# Editing a minibinder against a Desulfobacterales protein phosphatase

The target is a protein phosphatase from Desulfobacterales.

Target sequence: MSTDIIKELRFGFIGDHPLAGMGEPWASKMETTHELLRSKGIGGILTLTEDDLYGPKHIDAGFLHFHEPVNDCEPPTQEGMDRALAFIGQCLDQGAKVAVHCFEGRGRTGTILTAWLAKKESLSAHEAILRIHELRWHTVLTPSQRQFLSTYLGDSH

Starting binder: QRLRGRDPYTLLPDDLAVFRMLARLTLRYVAHGFSAAEIRAMATRRLGRIAEDNLVEIDVDAFLADPLAVAARYRVRRPSDQ

All structures and binding effects described here are predictions, not laboratory measurements.

## L22N+R49E

In the starting design, the first template, Leu22 rests against target Phe103, while Arg49 pairs with target Glu8, touches Trp26 and lies near Lys29. L22N+R49E is predicted to be severely damaging. No reliable bound arrangement emerges; lost hydrophobic contact or repulsion from Glu8 could be responsible.

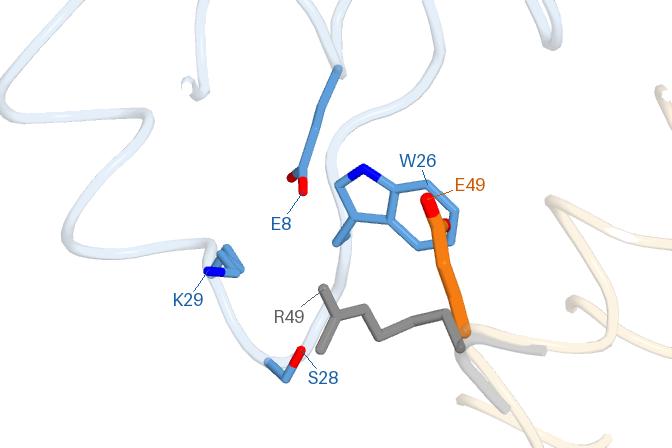
R49E overlaid on the template's pose, with the old side chain gray, the new one orange, and target Glu8, Trp26, Ser28 and Lys29 blue. Here and below, any dashes link polar atoms that lie close in one sampled model; the text counts only contacts that most of the models share.

## Y29R

Binder Tyr29 leans on target Cys73. Y29R is expected to enhance affinity, and this mutant becomes the template. Arg29 forms a salt bridge with target Asp72, while binder Arg28 and Phe34 gain contact with Cys73. A positive charge probably suits this acidic loop.

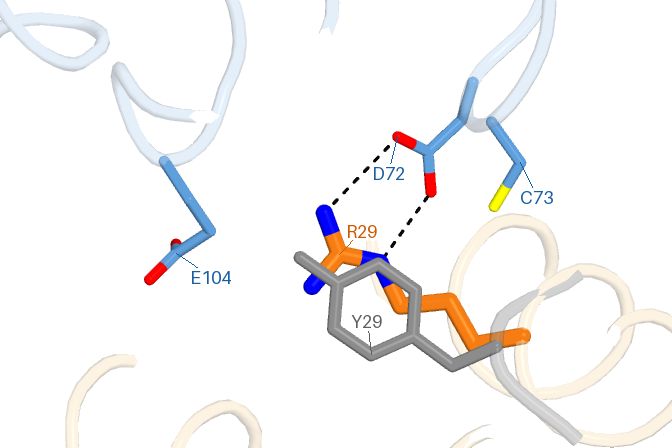
Y29R beside target Asp72, Cys73 and Glu104.

## M21R+R24Y+H32M

Binder Met21 touches target Thr49, Asp51, Leu53 and Phe103; binder Arg24 pairs with Asp51, and His32 meets target Cys73. Replacing all three is expected to reduce affinity sharply. Arg21 reaches target Glu24 and Met32 keeps the Cys73 contact, but Tyr24 finds no stable partner. Leaving Asp51 without either neighbor may contribute.

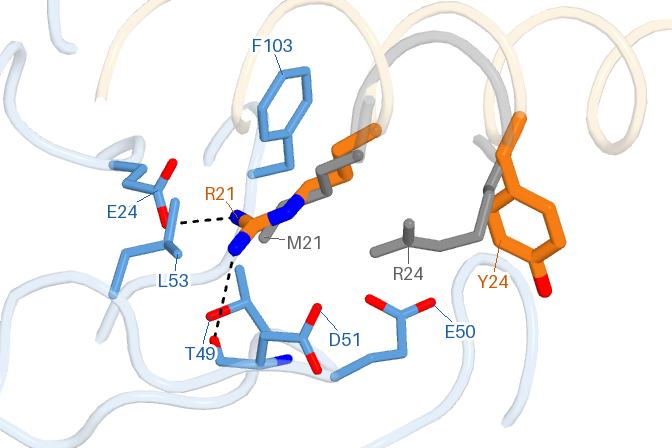
M21R and R24Y near target Glu24, Asp51, Leu53 and Phe103.

## M21R+E38S

Binder Met21, beside target Asp51 and Phe103, now changes along with Glu38, which has no lasting target contact. The pair is predicted to be advantageous and is carried forward. Arg21 bridges target Glu24 and Asp51 while retaining methionine's other contacts, although binder Arg24 loses its bridge. Arginine's long stem and charged tip plausibly suit this partly oily, partly acidic site, but E38S is not tested separately.

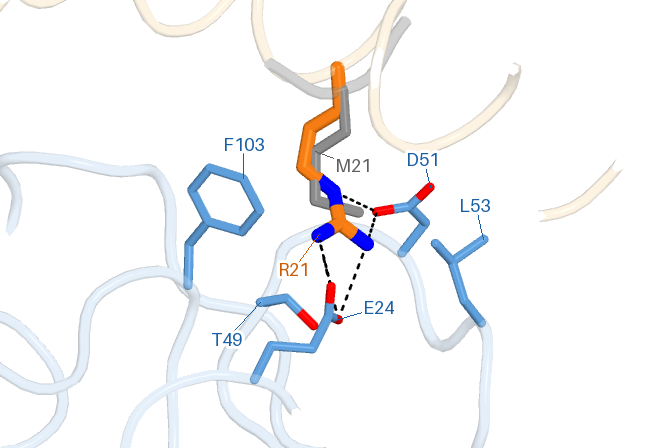
M21R among target Glu24, Thr49, Asp51, Leu53 and Phe103.

## R29K+F34L+R46I

In the template, Arg29 pairs with target Asp72, and Phe34 touches target Cys73 and Thr142. Binder Arg46 hydrogen-bonds to the target backbone, lies against Trp26 and Phe103, and pairs with Glu104. The triple mutant is predicted to be damaging. Lys29 bridges Asp72 and Glu104, but Leu34 only grazes Cys73 and Ile46 keeps just the aromatic contacts. These losses may outweigh the added bridge.

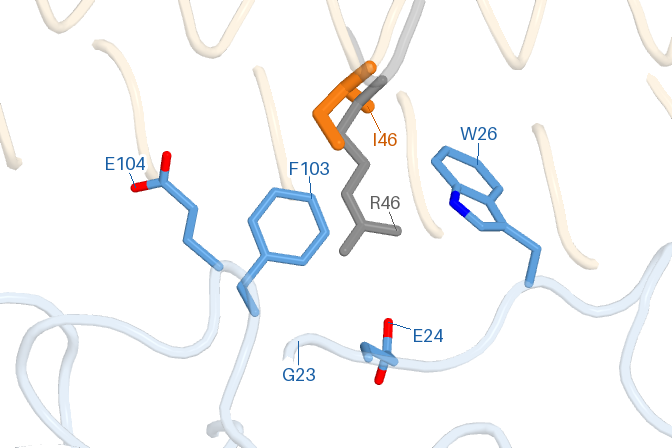
R46I with target Glu24, Trp26, Phe103 and Glu104.

## R21L+R28I

Binder Arg21 bridges target Glu24 and Asp51; Arg28 touches target Asp72 and Cys73 and here pairs with Glu74. R21L+R28I is expected to reduce affinity greatly. The binder cannot be placed with confidence, perhaps because neither aliphatic replacement can pair with those acids.

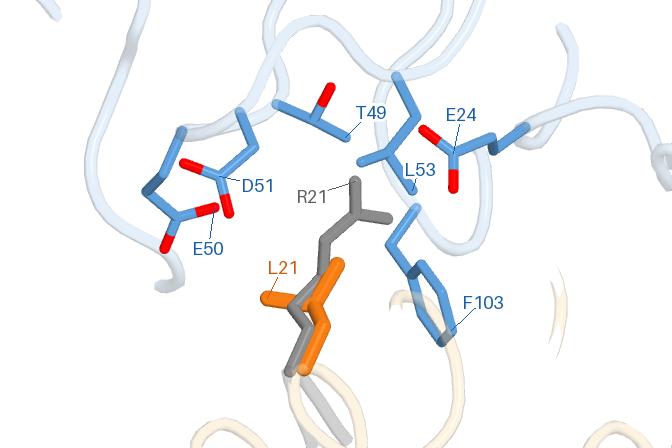
R21L near target Glu24, Asp51 and Phe103.

## L25R

Binder Leu25 sits against target Asp72 and Phe103. Arginine here is predicted to be highly damaging. It keeps both contacts and forms a salt bridge with Asp72, but approaches target Arg108. Repulsion, along with contacts lost by binder Met42 and Arg46, probably costs more than the bridge returns.

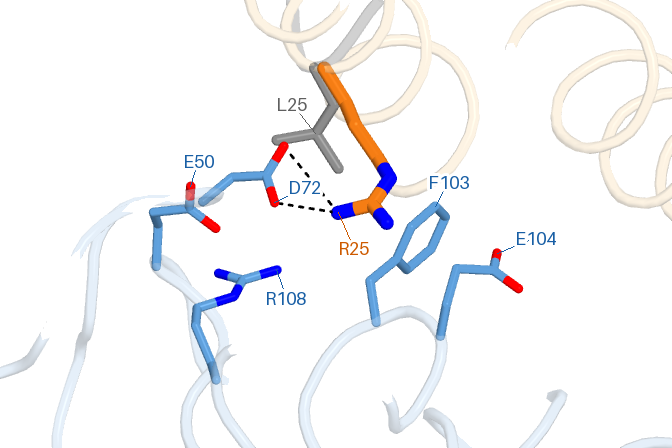
L25R with target Asp72, Phe103 and Arg108.

## D14Q+L25Q+R46H

Binder Asp14 touches target Ala27 and Tyr54 and pairs with Lys57. Leu25 meets target Asp72 and Phe103, and Arg46 engages the target's backbone, Trp26, Phe103 and Glu104. Together, the edits are expected to enhance affinity, and all enter the template.

Gln14 keeps its packing without the salt bridge, Gln25 hydrogen-bonds to target Asp72 and Arg108, and His46 touches Phe103 and hydrogen-bonds to Glu104. A neutral amide, both donor and acceptor, may suit the opposite charges flanking position 25, though no single edit can be credited.

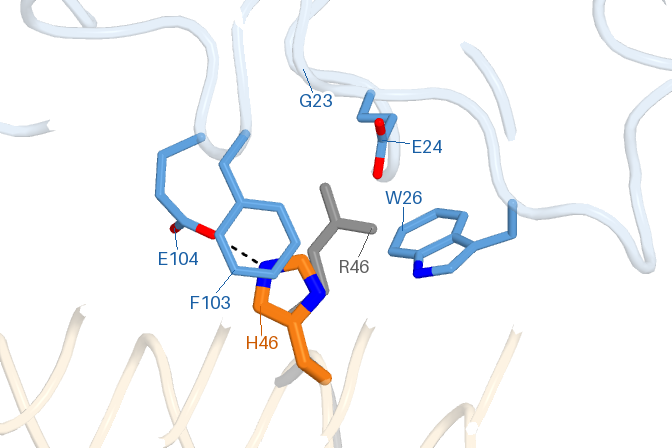
R46H beside target Glu24, Trp26, Phe103 and Glu104.

## R28M+R49I

Binder Arg28 contacts target Asp72 and Cys73, while Arg49 lies on target Trp26 near Lys29. R28M+R49I is predicted to be damaging. Met28 holds only Cys73, and Ile49 still touches Trp26. The lost Asp72 contact or a poorer fit against the tryptophan could be the cause.

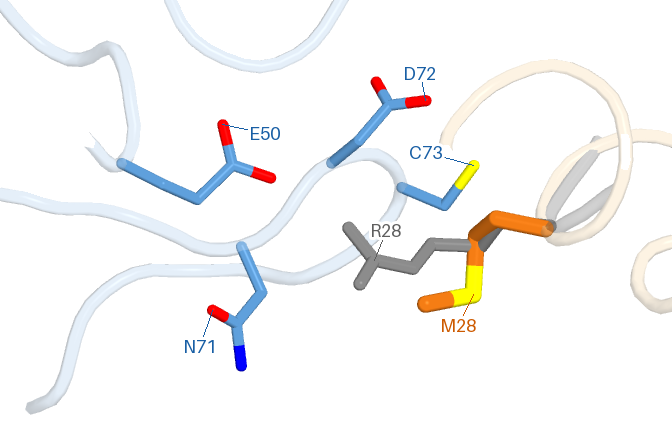
R28M near target Glu50, Asn71, Asp72 and Cys73.

## R29H

Binder Arg29 forms a salt bridge with target Asp72. Histidine is predicted to be tolerated, with no clear gain, so the template keeps arginine. His29 hydrogen-bonds to the same aspartate, suggesting that a polar partner can suffice without a full charge.

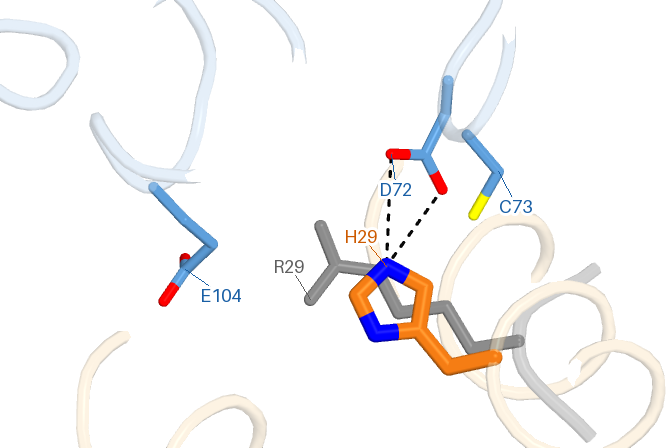
R29H with target Asp72, Cys73 and Glu104.

## R49T+D53H

On the binder's second helix, Arg49 touches target Trp26 and Asp53 hydrogen-bonds to target Ser28. This mutant is expected to reduce affinity. Both new residues touch Trp26, and His53 preserves the Ser28 bond. However, binder Arg45 loses Trp26, and both it and His46 lose their polar links to target Glu104, so the harm may be indirect.

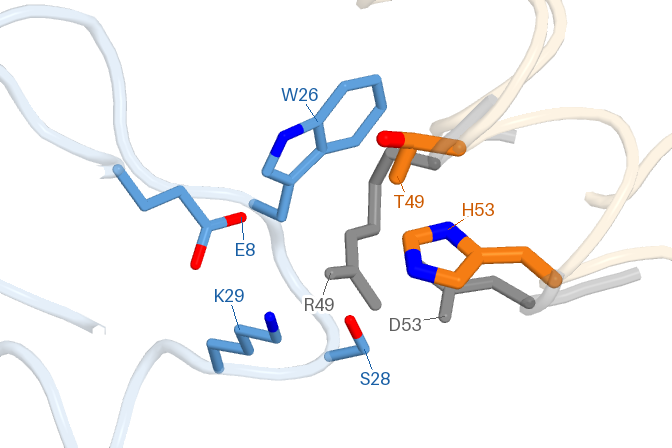
R49T+D53H near target Glu8, Trp26, Ser28 and Lys29.

## R28I

Binder Arg28, against target Asp72 and Cys73, now changes alone. Predicted affinity is about the same, and the template stands. Ile28 keeps only Cys73, and binder Gln25 loses its hydrogen bonds, which therefore seem dispensable. In the earlier pairs, suspicion shifts toward R21L and R49I, though neither comparison is exact.

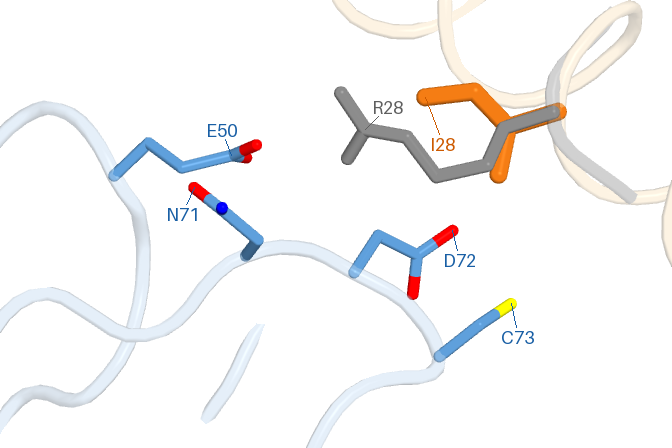
R28I beside target Glu50, Asn71, Asp72 and Cys73.

## V18A+R28E

Binder Val18 touches target Phe103, and Arg28 lies along target Asp72 and Cys73. V18A+R28E is predicted to be severely damaging, and no dependable complex results. Alanine may cover Phe103 poorly, while glutamate may be repelled by the acidic loop.

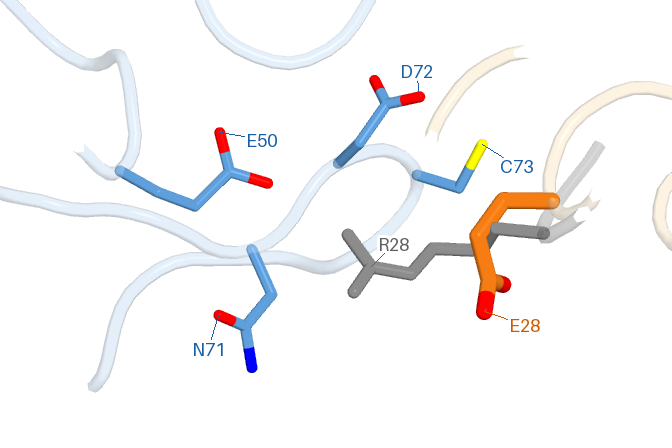
R28E with target Glu50, Asn71, Asp72 and Cys73.

## R49F

Binder Arg49 rests on target Trp26, close to the similarly charged Lys29. Phenylalanine is expected to reduce affinity despite removing that like charge. Phe49 touches target Glu8 and Trp26, but binder Arg45 loses its Trp26 contact. The tryptophan may prefer arginine neighbors, which can make cation–π interactions.

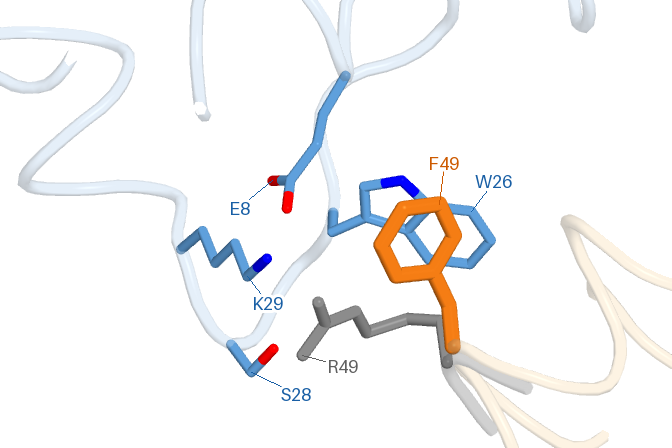
R49F near target Glu8, Trp26 and Lys29.

## R29V+F34N+R49D

Binder Arg29 pairs with target Asp72, Phe34 meets target Cys73 and Thr142, and Arg49 covers target Trp26. The combined edits are expected to reduce affinity steeply. With no credible bound structure, the cause is uncertain, though the loss of both charge pairing and packing is plausible.

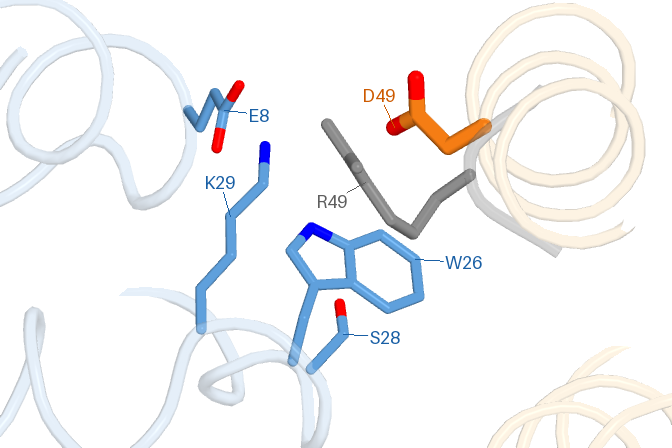
R49D beside target Glu8, Trp26 and Lys29.

## R45P

Binder Arg45 hydrogen-bonds to the backbone of target Glu8 near Arg10, touches Trp26 and pairs with Glu104. Proline is predicted to be damaging. It merely brushes Trp26, and binder Gln25, Phe34 and His46 also lose contacts. Lacking a backbone amide hydrogen, proline may distort the helix as well.

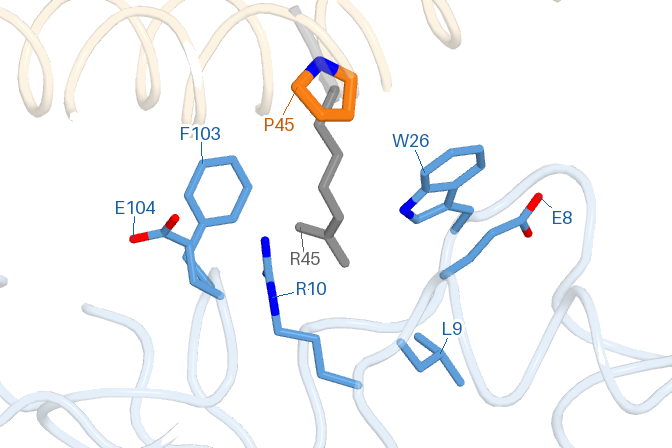
R45P with target Glu8, Arg10, Trp26 and Glu104.

## R21W

Binder Arg21 bridges target Glu24 and Asp51 and touches Thr49 and Phe103. R21W is expected to reduce affinity drastically, and the binder finds no convincing placement. The rigid, uncharged ring cannot replace the salt bridges and may be too bulky.

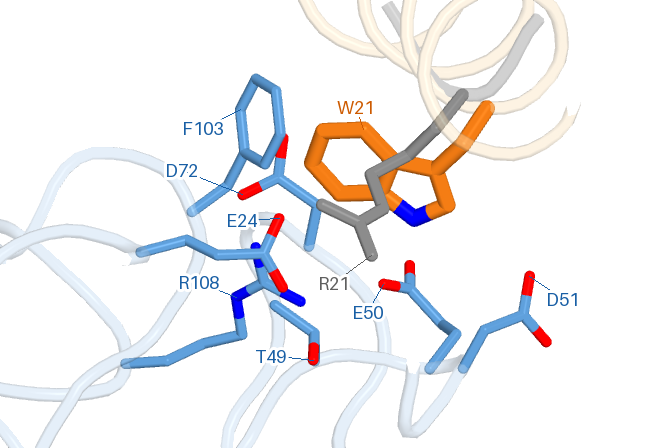
R21W among target Glu24, Thr49, Asp51 and Phe103.

## The resulting design

The best design carries D14Q+M21R+L25Q+Y29R+E38S+R46H. These edits are expected to enhance affinity greatly over the start, and the interface is modelled with confidence.

Final binder: QRLRGRDPYTLLPQDLAVFRRLARQTLRRVAHGFSAASIRAMATRHLGRIAEDNLVEIDVDAFLADPLAVAARYRVRRPSDQ

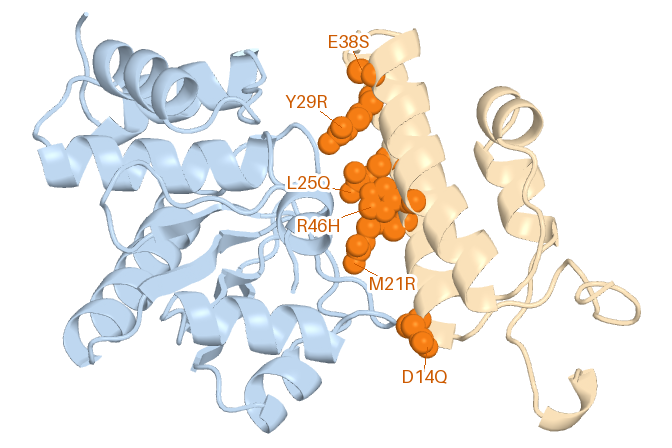
The final complex, with the target pale blue, the binder pale orange and the changed side chains as orange spheres.

## What this target wants

On the binder's first helix, the predictions favor hydrophobic Val18 and Leu22 against target Phe103, although neither is edited alone. They also favor partners for the nearby acids: arginine at 21 for target Glu24 and Asp51, and arginine or histidine at 29 for target Asp72. Position 25 accommodates neutral glutamine, and 28 accepts arginine or isoleucine.

In the binder's loop, Phe34 supplies aromatic packing against target Cys73 and Thr142. On the second helix, the favored arrangement keeps Arg45 and Arg49 on target Trp26, with a hydrogen-bonding residue at 46 facing target Glu104.

The predictions argue against tryptophan at 21, arginine at 25, proline at 45 and phenylalanine at 49. Acids at 28 or 49 also look unfavorable, though that evidence comes only from combined edits.